# A nanobody against a SWIM-type domain-containing protein

The target is a SWIM-type domain-containing protein from a Nitrososphaeria archaeon.

Target sequence: MRMEERLRIKLIVDRNAVKRHIFLPSNIEVWTVVGDECDYLVNEKPLFCTCKDFYYLCLIKKRKRMCYHLKALSLAKRKGKYTTYYFNDEELNLFIKLIFSNLK

Starting nanobody, numbered sequentially along the chain: QVKLQQSGGGLVQPGGSLRLSCAASESISDSDPAGWYRQAPGNQRELVATILAYDLKMYADSVKGRFTISRDNAKNTVYLQMNNLEPGDTAVYYCNLRLSGGGPRPDQYWGQGTQVTVSS

Predicted complex (target, then binder):
């Protein structure tokens, strides 16, 4: 992992940019990483991120397994360094629409 | 036990405005999520608007641009300003508040409901 990428991952985690959203009563979890231009939806199983690097480099080109947002998610979960927000299940569709409508 | 007392509904003509209020019996903070839901006869309850930590607000597509959710923590009150009302807005409106109870999950509270009727 390159030094610039390691620093970026550390800054994301240290800034508390990894967010956990829990929808009740279903207990669906949705994770995001706050980015420079928008928030990215991230997931470990199945492996997924809405960023362009994940689409092009991980899915299409298969040059990497994970984008740096996914690496930041993994680090944040290991360190317990994230904020949890609670929602009602009725809010799930609006929340997802908001994330996708703001993608860059 | 937190109690939510709603007020401000009623009968209004299309294009009119109403302001719904929801007063909590205990202190609320900027980090406590609050929301407004509505239910018309024969329909499932639907989310109208929600206000999350600080100023993150979300609205149903049917009310976006016409309704505004807000709160006044000094009065322990959540508001829904409804402008340009349409007959399709006719429903019983319920406020919802989610407070930390010291456990891992917040406690949820619902108001008693307020009728809003939009008709000529």
């Amino acid at each position: 992992m390159r030094m610039e990428e390691r620093l970026r991952i550390k800054l994301i985690v240290d800034r508390n940019a990894v967010k956990r959203h829990i929808f009740l009563p279903s207990n669906i979890e949705v994770w995001t990483v706050v980015g420079d231009e928008c928030d990215y939806l991230v997931n470990e199983k199945p492996l997924f991120c809405t960023c362009k690097d994940f689409y092009y480099l991980c899915l299409i080109k298969k040059r990497k397994r994970m984008c740096y947002h996914l690496k930041a998610l993994s680090l944040a979960k290991r360190k317990g360094k994230y904020t949890t927000y609670y929602f009602n299940d009725e809010e799930l569709n609006l929340f997802i629409k908001l994330i996708f409508s703001n993608l860059k | 036990q937190v109690k939510l007392q709603q007020s401000g509904g009623g009968l209004v003509q299309p294009g009119g405005s109403l302001r719904l209020s929801c007063a909590a019996s205990e202190s609320i903070s900027d980090s406590d999520p609050a929301g407004w839901y509505r239910q018309a006869p024969g329909n499932q309850r639907e989310l109208v608007a929600t206000i999350l930590a600080y100023d993150l607000k979300m609205y149903a597509d049917s009310v976006k641009g016409r309704f505004t959710i807000s709160r006044d923590n000094a009065k322990n009150t959540v508001y829904l300003q409804m402008n340009n009302l349409e007959p399709g807005d006719t429903a019983v409106y319920y406020c919802n508040l989610r407070l930390s109870g010291g456990g891992p999950r917040p406690d949820q509270y619902w108001g008693q409901g307020t009728q809003v009727t939009v008709s000529s």

All structures here are predicted, and every change in binding is a model's estimate rather than a measurement.

## CDR2 and the target's strands

In round 1, the binder mutations Ala53Tyr/Gly103Leu rank better than the starting design. In CDR2, Ala53 reaches only target Tyr85, whereas tyrosine also lies against Lys19, His21 and Phe87 and hydrogen-bonds to His21. Position 103 in CDR3 makes no lasting contact before or after, so the tyrosine is the likelier contributor. The double mutant becomes the parent sequence, the design on which further mutations are made and judged.

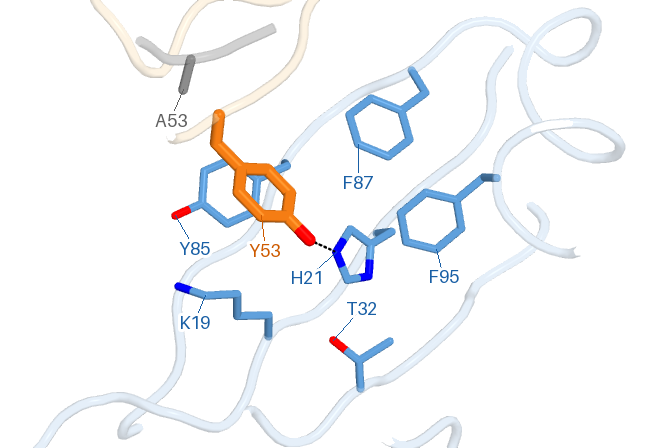
Ala53Tyr near target Lys19, His21, Tyr85 and Phe87, with the old side chain gray, the new one orange and target residues blue. Throughout, dashed lines are the polar contacts of just the one model drawn; a bond that most other predictions lack is treated as absent in the text.

Round 2, the reversion Tyr53Ala, ranks worse. The model cannot place this variant with confidence, but because binder Leu103 stays, the comparison shows that the tyrosine itself contributes.

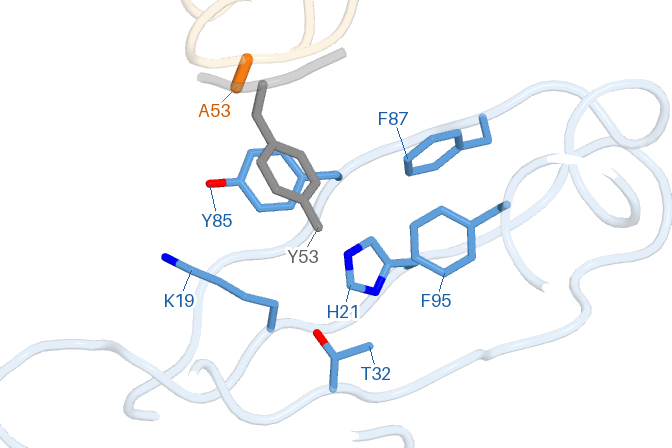
Tyr53Ala beside target His21, Tyr85 and Phe87.

Tyr53Ile comes out far behind in the prediction for round 3. No reliable pose is available, though a branched aliphatic side chain offers neither a flat ring nor a hydrogen bond to target His21.

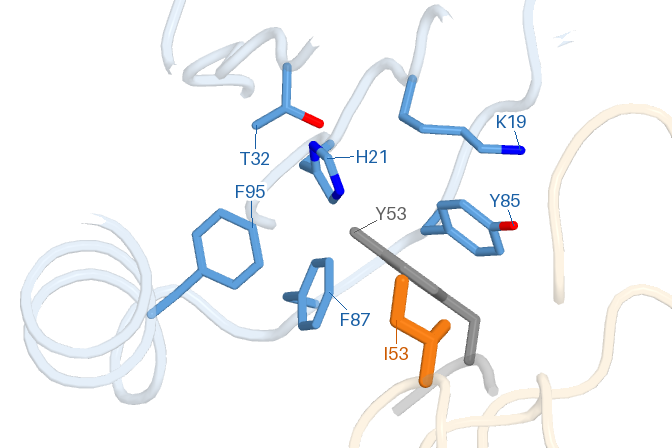
Tyr53Ile near target Lys19, His21 and Tyr85.

Round 4 tries Tyr54Gln, which ranks about level with the parent sequence and is not kept. This CDR2 tyrosine only grazes target Lys19 and Tyr85, and glutamine finds no steady partner. Some packing by binder Tyr53 and Arg105 also disappears, at no evident cost.

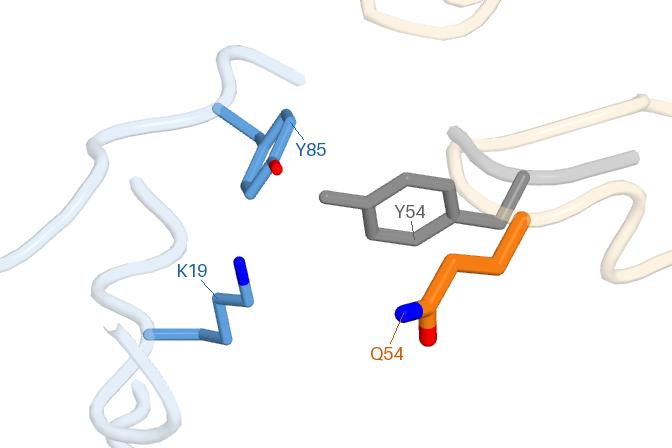
Tyr54Gln with target Lys19 and Tyr85.

Tyr53Leu, in round 5, is expected to hurt greatly. Its pose is uncertain, but the parallel with isoleucine suggests that hydrophobicity alone cannot replace tyrosine against the target's strands.

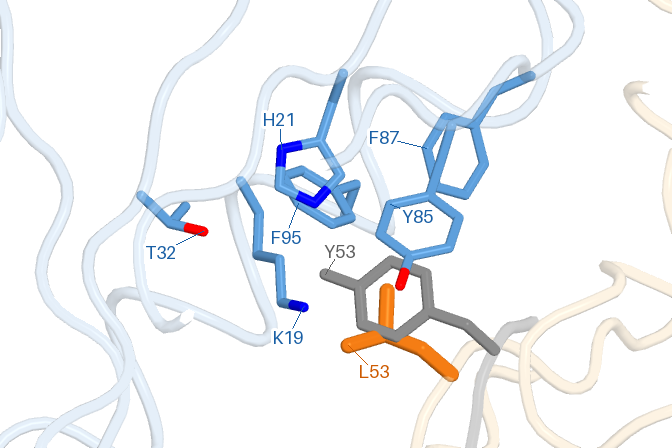
Tyr53Leu beside target His21, Tyr85 and Phe87.

## The loops around target Lys19, Tyr85 and Glu91

In round 6, Ser31Leu ranks worse. The CDR1 serine sits at the rim of the interface, just brushing target Tyr85. The leucine variant yields no dependable complex, so contacts do not explain the loss.

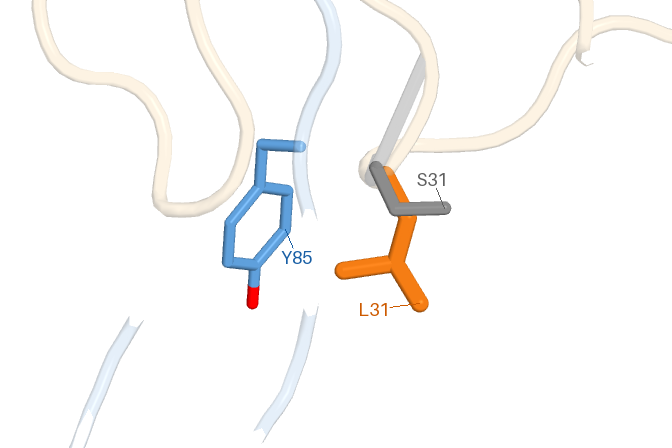
Ser31Leu, laid onto the parent's pose, near target Tyr85.

Arg98Tyr/Gln108Arg is predicted to be very harmful in round 7. In the parent's CDR3, Arg98 forms a salt bridge with target Glu91 and rests against target Asn88, to which binder Gln108 hydrogen-bonds. Disrupting this polar network is a plausible cause, but the variant's placement is uncertain and neither mutation can be blamed alone.

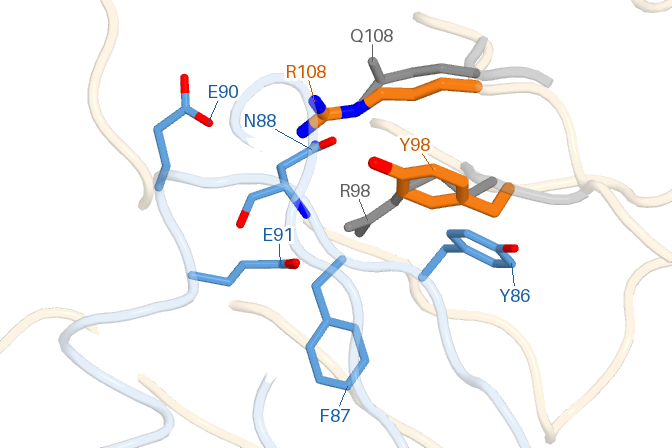
Arg98Tyr/Gln108Arg, laid onto the parent's pose, with target Asn88, Glu90 and Glu91.

Round 8 brings Tyr53Lys, which ranks far worse. With no trustworthy pose, the explanation is an inference: lysine gives up the ring's packing and could put a positive charge beside target Lys19.

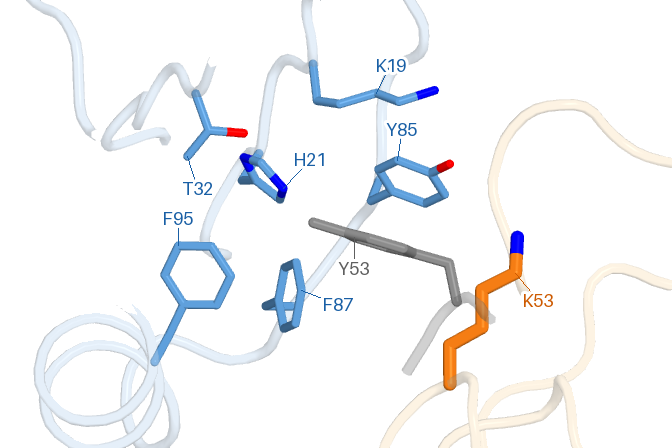
Tyr53Lys near target Lys19, His21 and Tyr85.

With Tyr54Asp, round 9 comes out far ahead in the prediction and supplies the new parent sequence. Aspartate only skims target Lys19, the tyrosine's light touch on target Tyr85 is gone, and binder Tyr53, Arg98 and Arg105 each lose some packing. Direct contacts therefore do not account for the gain. Longer-range attraction between the carboxylate and Lys19 might, and would fit the lack of benefit from neutral glutamine.

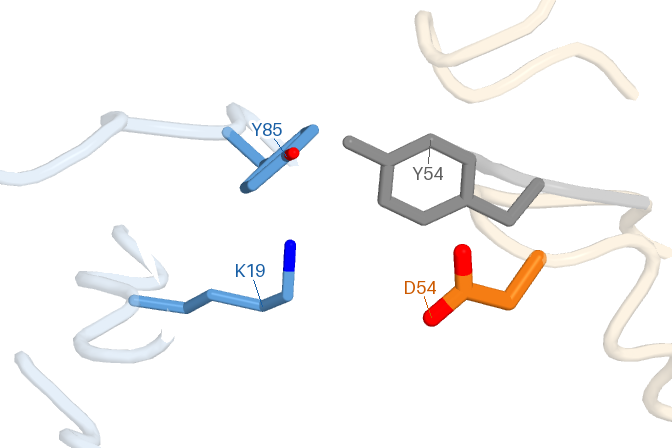
Tyr54Asp beside target Lys19 and Tyr85.

Ser31Leu/Thr50Asn ranks far worse in round 10. Leucine, like serine, hardly reaches target Tyr85. In CDR2, asparagine keeps threonine's hydrogen bond to target Glu91 but loses its packing there, and binder Pro33, Leu47 and Asn96 lose contacts with target Phe87, Glu90 and Asn88, respectively. Threonine may fit more snugly, but Ser31Leu is already unfavorable alone, so the share due to Thr50Asn is unclear.

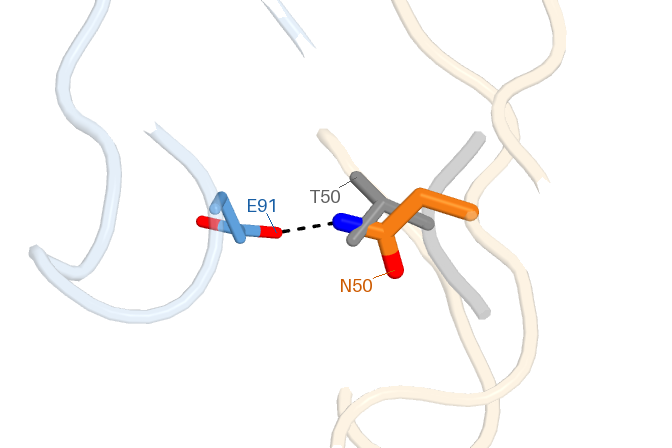
Thr50Asn with target Glu91.

## The aromatic patch between strand and helix

In round 11, Leu52Phe is predicted to be helpful and joins the parent sequence. This CDR2 leucine lies against target Phe87 on a strand and Phe95 on a helix. Phenylalanine keeps both and extends to target Leu98, which binder Leu56 releases, while binder Met58 gains contact with Phe87. The larger ring probably fills this hydrophobic patch more completely.

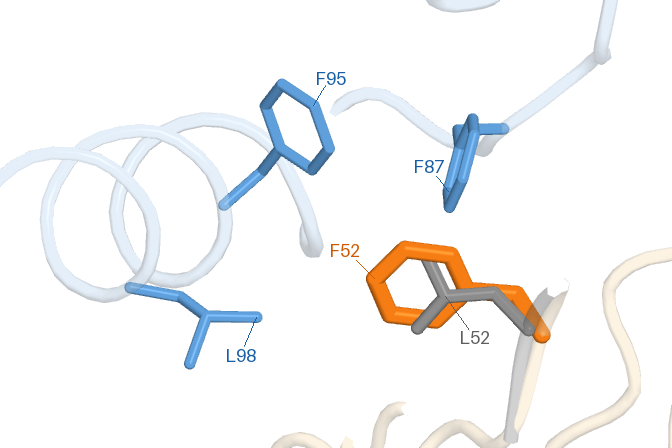
Leu52Phe among target Phe87, Phe95 and Leu98.

Pro33Val, in round 12, is predicted to be harmless but brings no gain, so proline stays. The CDR1 proline touches target Tyr85 and Phe87, while valine retains only Phe87. Binder Tyr37 and Asn96 also lose contacts with target Glu90 and Asn88, showing that a lost contact need not alter the ranking.

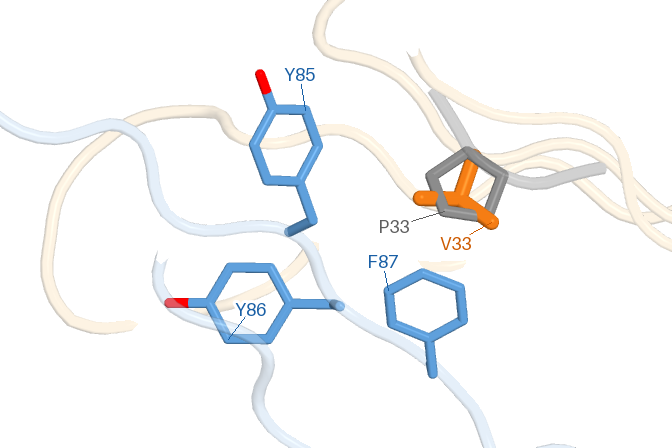
Pro33Val near target Tyr85, Tyr86 and Phe87.

Round 13 combines Tyr53Trp/Tyr59Trp and comes out far behind in the prediction. Trp53 keeps the tyrosine's partners, including the hydrogen bond to target His21, and adds target Thr32, Asp39, Phe95 and Ile99. Binder position 59, also in CDR2, only grazes target Leu94 with either ring. The wider contact does not explain the result; crowding is possible, and either mutation could be responsible.

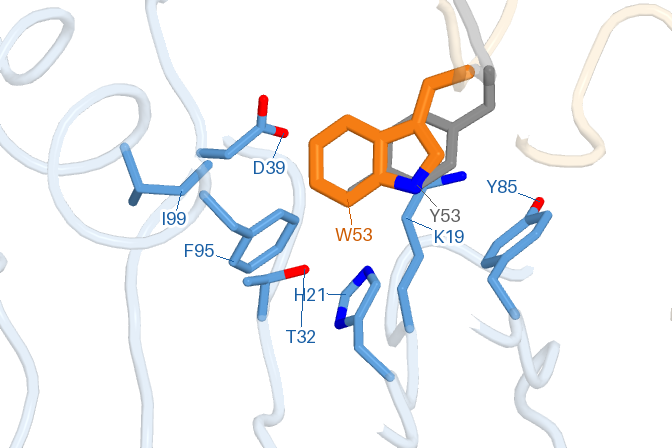
Tyr53Trp among target Lys19, His21, Thr32, Asp39, Tyr85, Phe95 and Ile99.

The reversion Asp54Tyr is expected to hurt in round 14. Aspartate's faint contact with target Lys19 gives way to a tyrosine with no stable partner, again suggesting that negative charge matters more than bulk here.

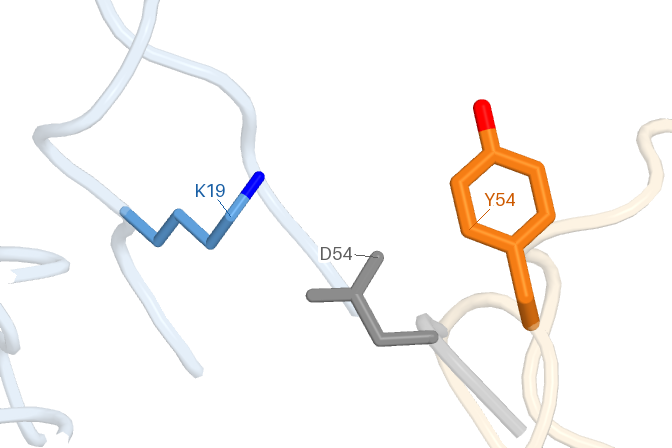
Asp54Tyr beside target Lys19.

## CDR3 along target Tyr86 to Asn88

Round 15, Pro106Phe, ranks about the same as the parent sequence and is not adopted. Both side chains rest on target Tyr86, and phenylalanine also reaches target Leu24. The extra hydrophobic contact appears to offer little net benefit.

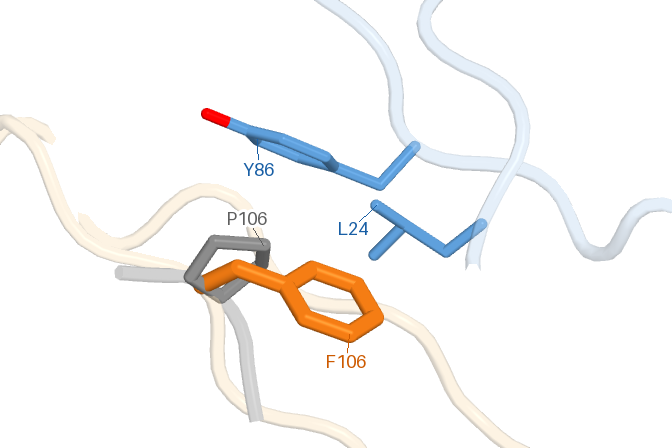
Pro106Phe with target Leu24 and Tyr86.

Asn96Thr is predicted to be strongly harmful in round 16. Asparagine hydrogen-bonds to target Asn88, while the shorter, branched threonine makes no persistent contact, although binder Leu56 regains target Leu98. The same bond vanishes without penalty in round 12, so an effect on the shape of CDR3 may also be involved.

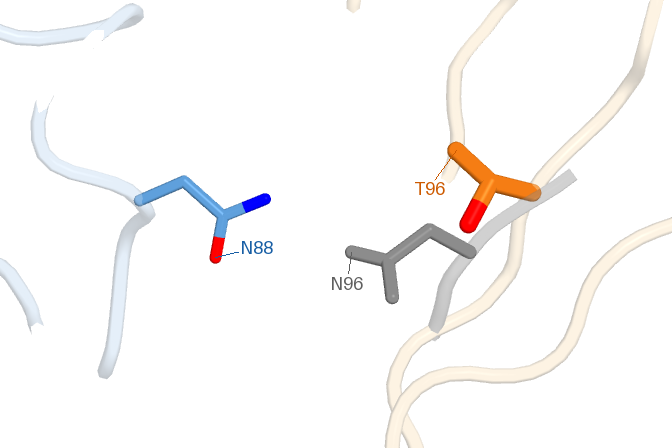
Asn96Thr near target Asn88.

In round 17, Arg98Leu/Pro106Met ranks far worse. Binder position 98 trades its salt bridge to target Glu91 and its contact with Tyr86 for packing against Phe87, while methionine, like proline, lies on target Tyr86. Packing also shifts across CDR2 and the nearby framework. The missing salt bridge is the likeliest cause, since position 106 tolerates phenylalanine, but neither mutation is tested alone.

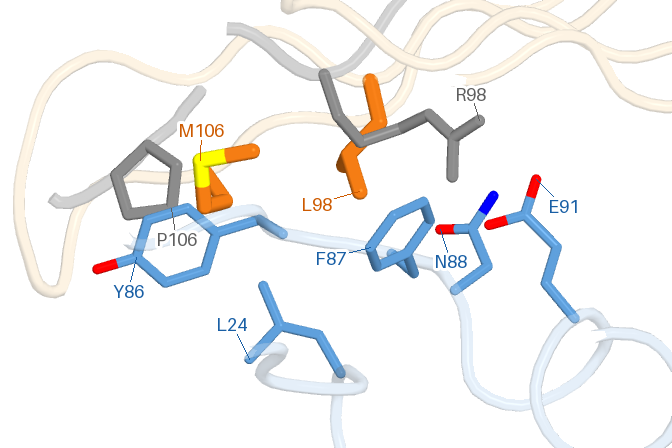
Arg98Leu/Pro106Met with target Leu24, Tyr86, Phe87, Asn88 and Glu91.

## The whole interface

The best design is the parent sequence from round 11. It carries Leu52Phe/Ala53Tyr/Tyr54Asp/Gly103Leu and ranks far better than the start, with a confidently predicted interface.

Final sequence: QVKLQQSGGGLVQPGGSLRLSCAASESISDSDPAGWYRQAPGNQRELVATIFYDDLKMYADSVKGRFTISRDNAKNTVYLQMNNLEPGDTAVYYCNLRLSGGLPRPDQYWGQGTQVTVSS

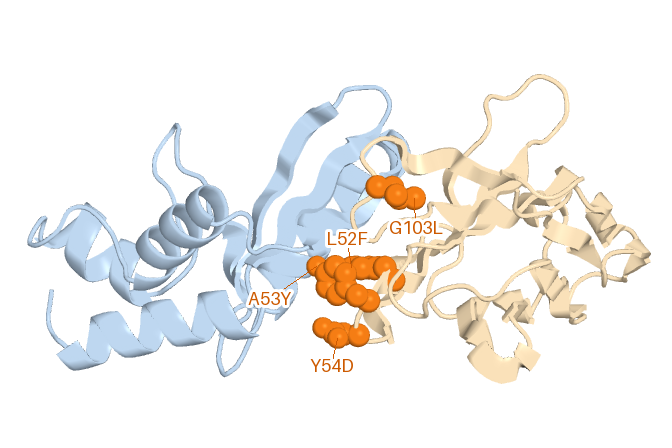
The final complex, with the target pale blue, the binder pale orange and side chains that differ from the start as orange spheres.

The predictions favor a binder whose CDR2 covers the target's aromatic surface. Phe52, alongside Met58, meets target Phe87, Phe95 and Leu98, while Tyr53 lies on target Lys19 and Tyr85 and hydrogen-bonds to His21. At binder position 54, aspartate is preferred to tyrosine, probably for its charge. Binder Leu103 is carried along with no demonstrated role.

Around target Asn88 and Glu91, the predictions favor keeping the binder's polar partners: Tyr37, Asn96 and Gln108 for Asn88, and Thr50 and Arg98 for Glu91. Framework Arg45 and Asp61 add modelled salt bridges to target Glu90 and Lys97, though these are untested by mutation.

The binder changes to avoid are alanine, isoleucine, leucine or lysine at 53, leucine at 31 and threonine at 96. Tryptophan at 53 or 59 and replacements of Thr50, Arg98 or Gln108 are suspect, but only on evidence from paired mutations. Valine at 33 and phenylalanine at 106 are tolerated without gain. Against this target, matching shape and charge appears to matter more than adding contacts.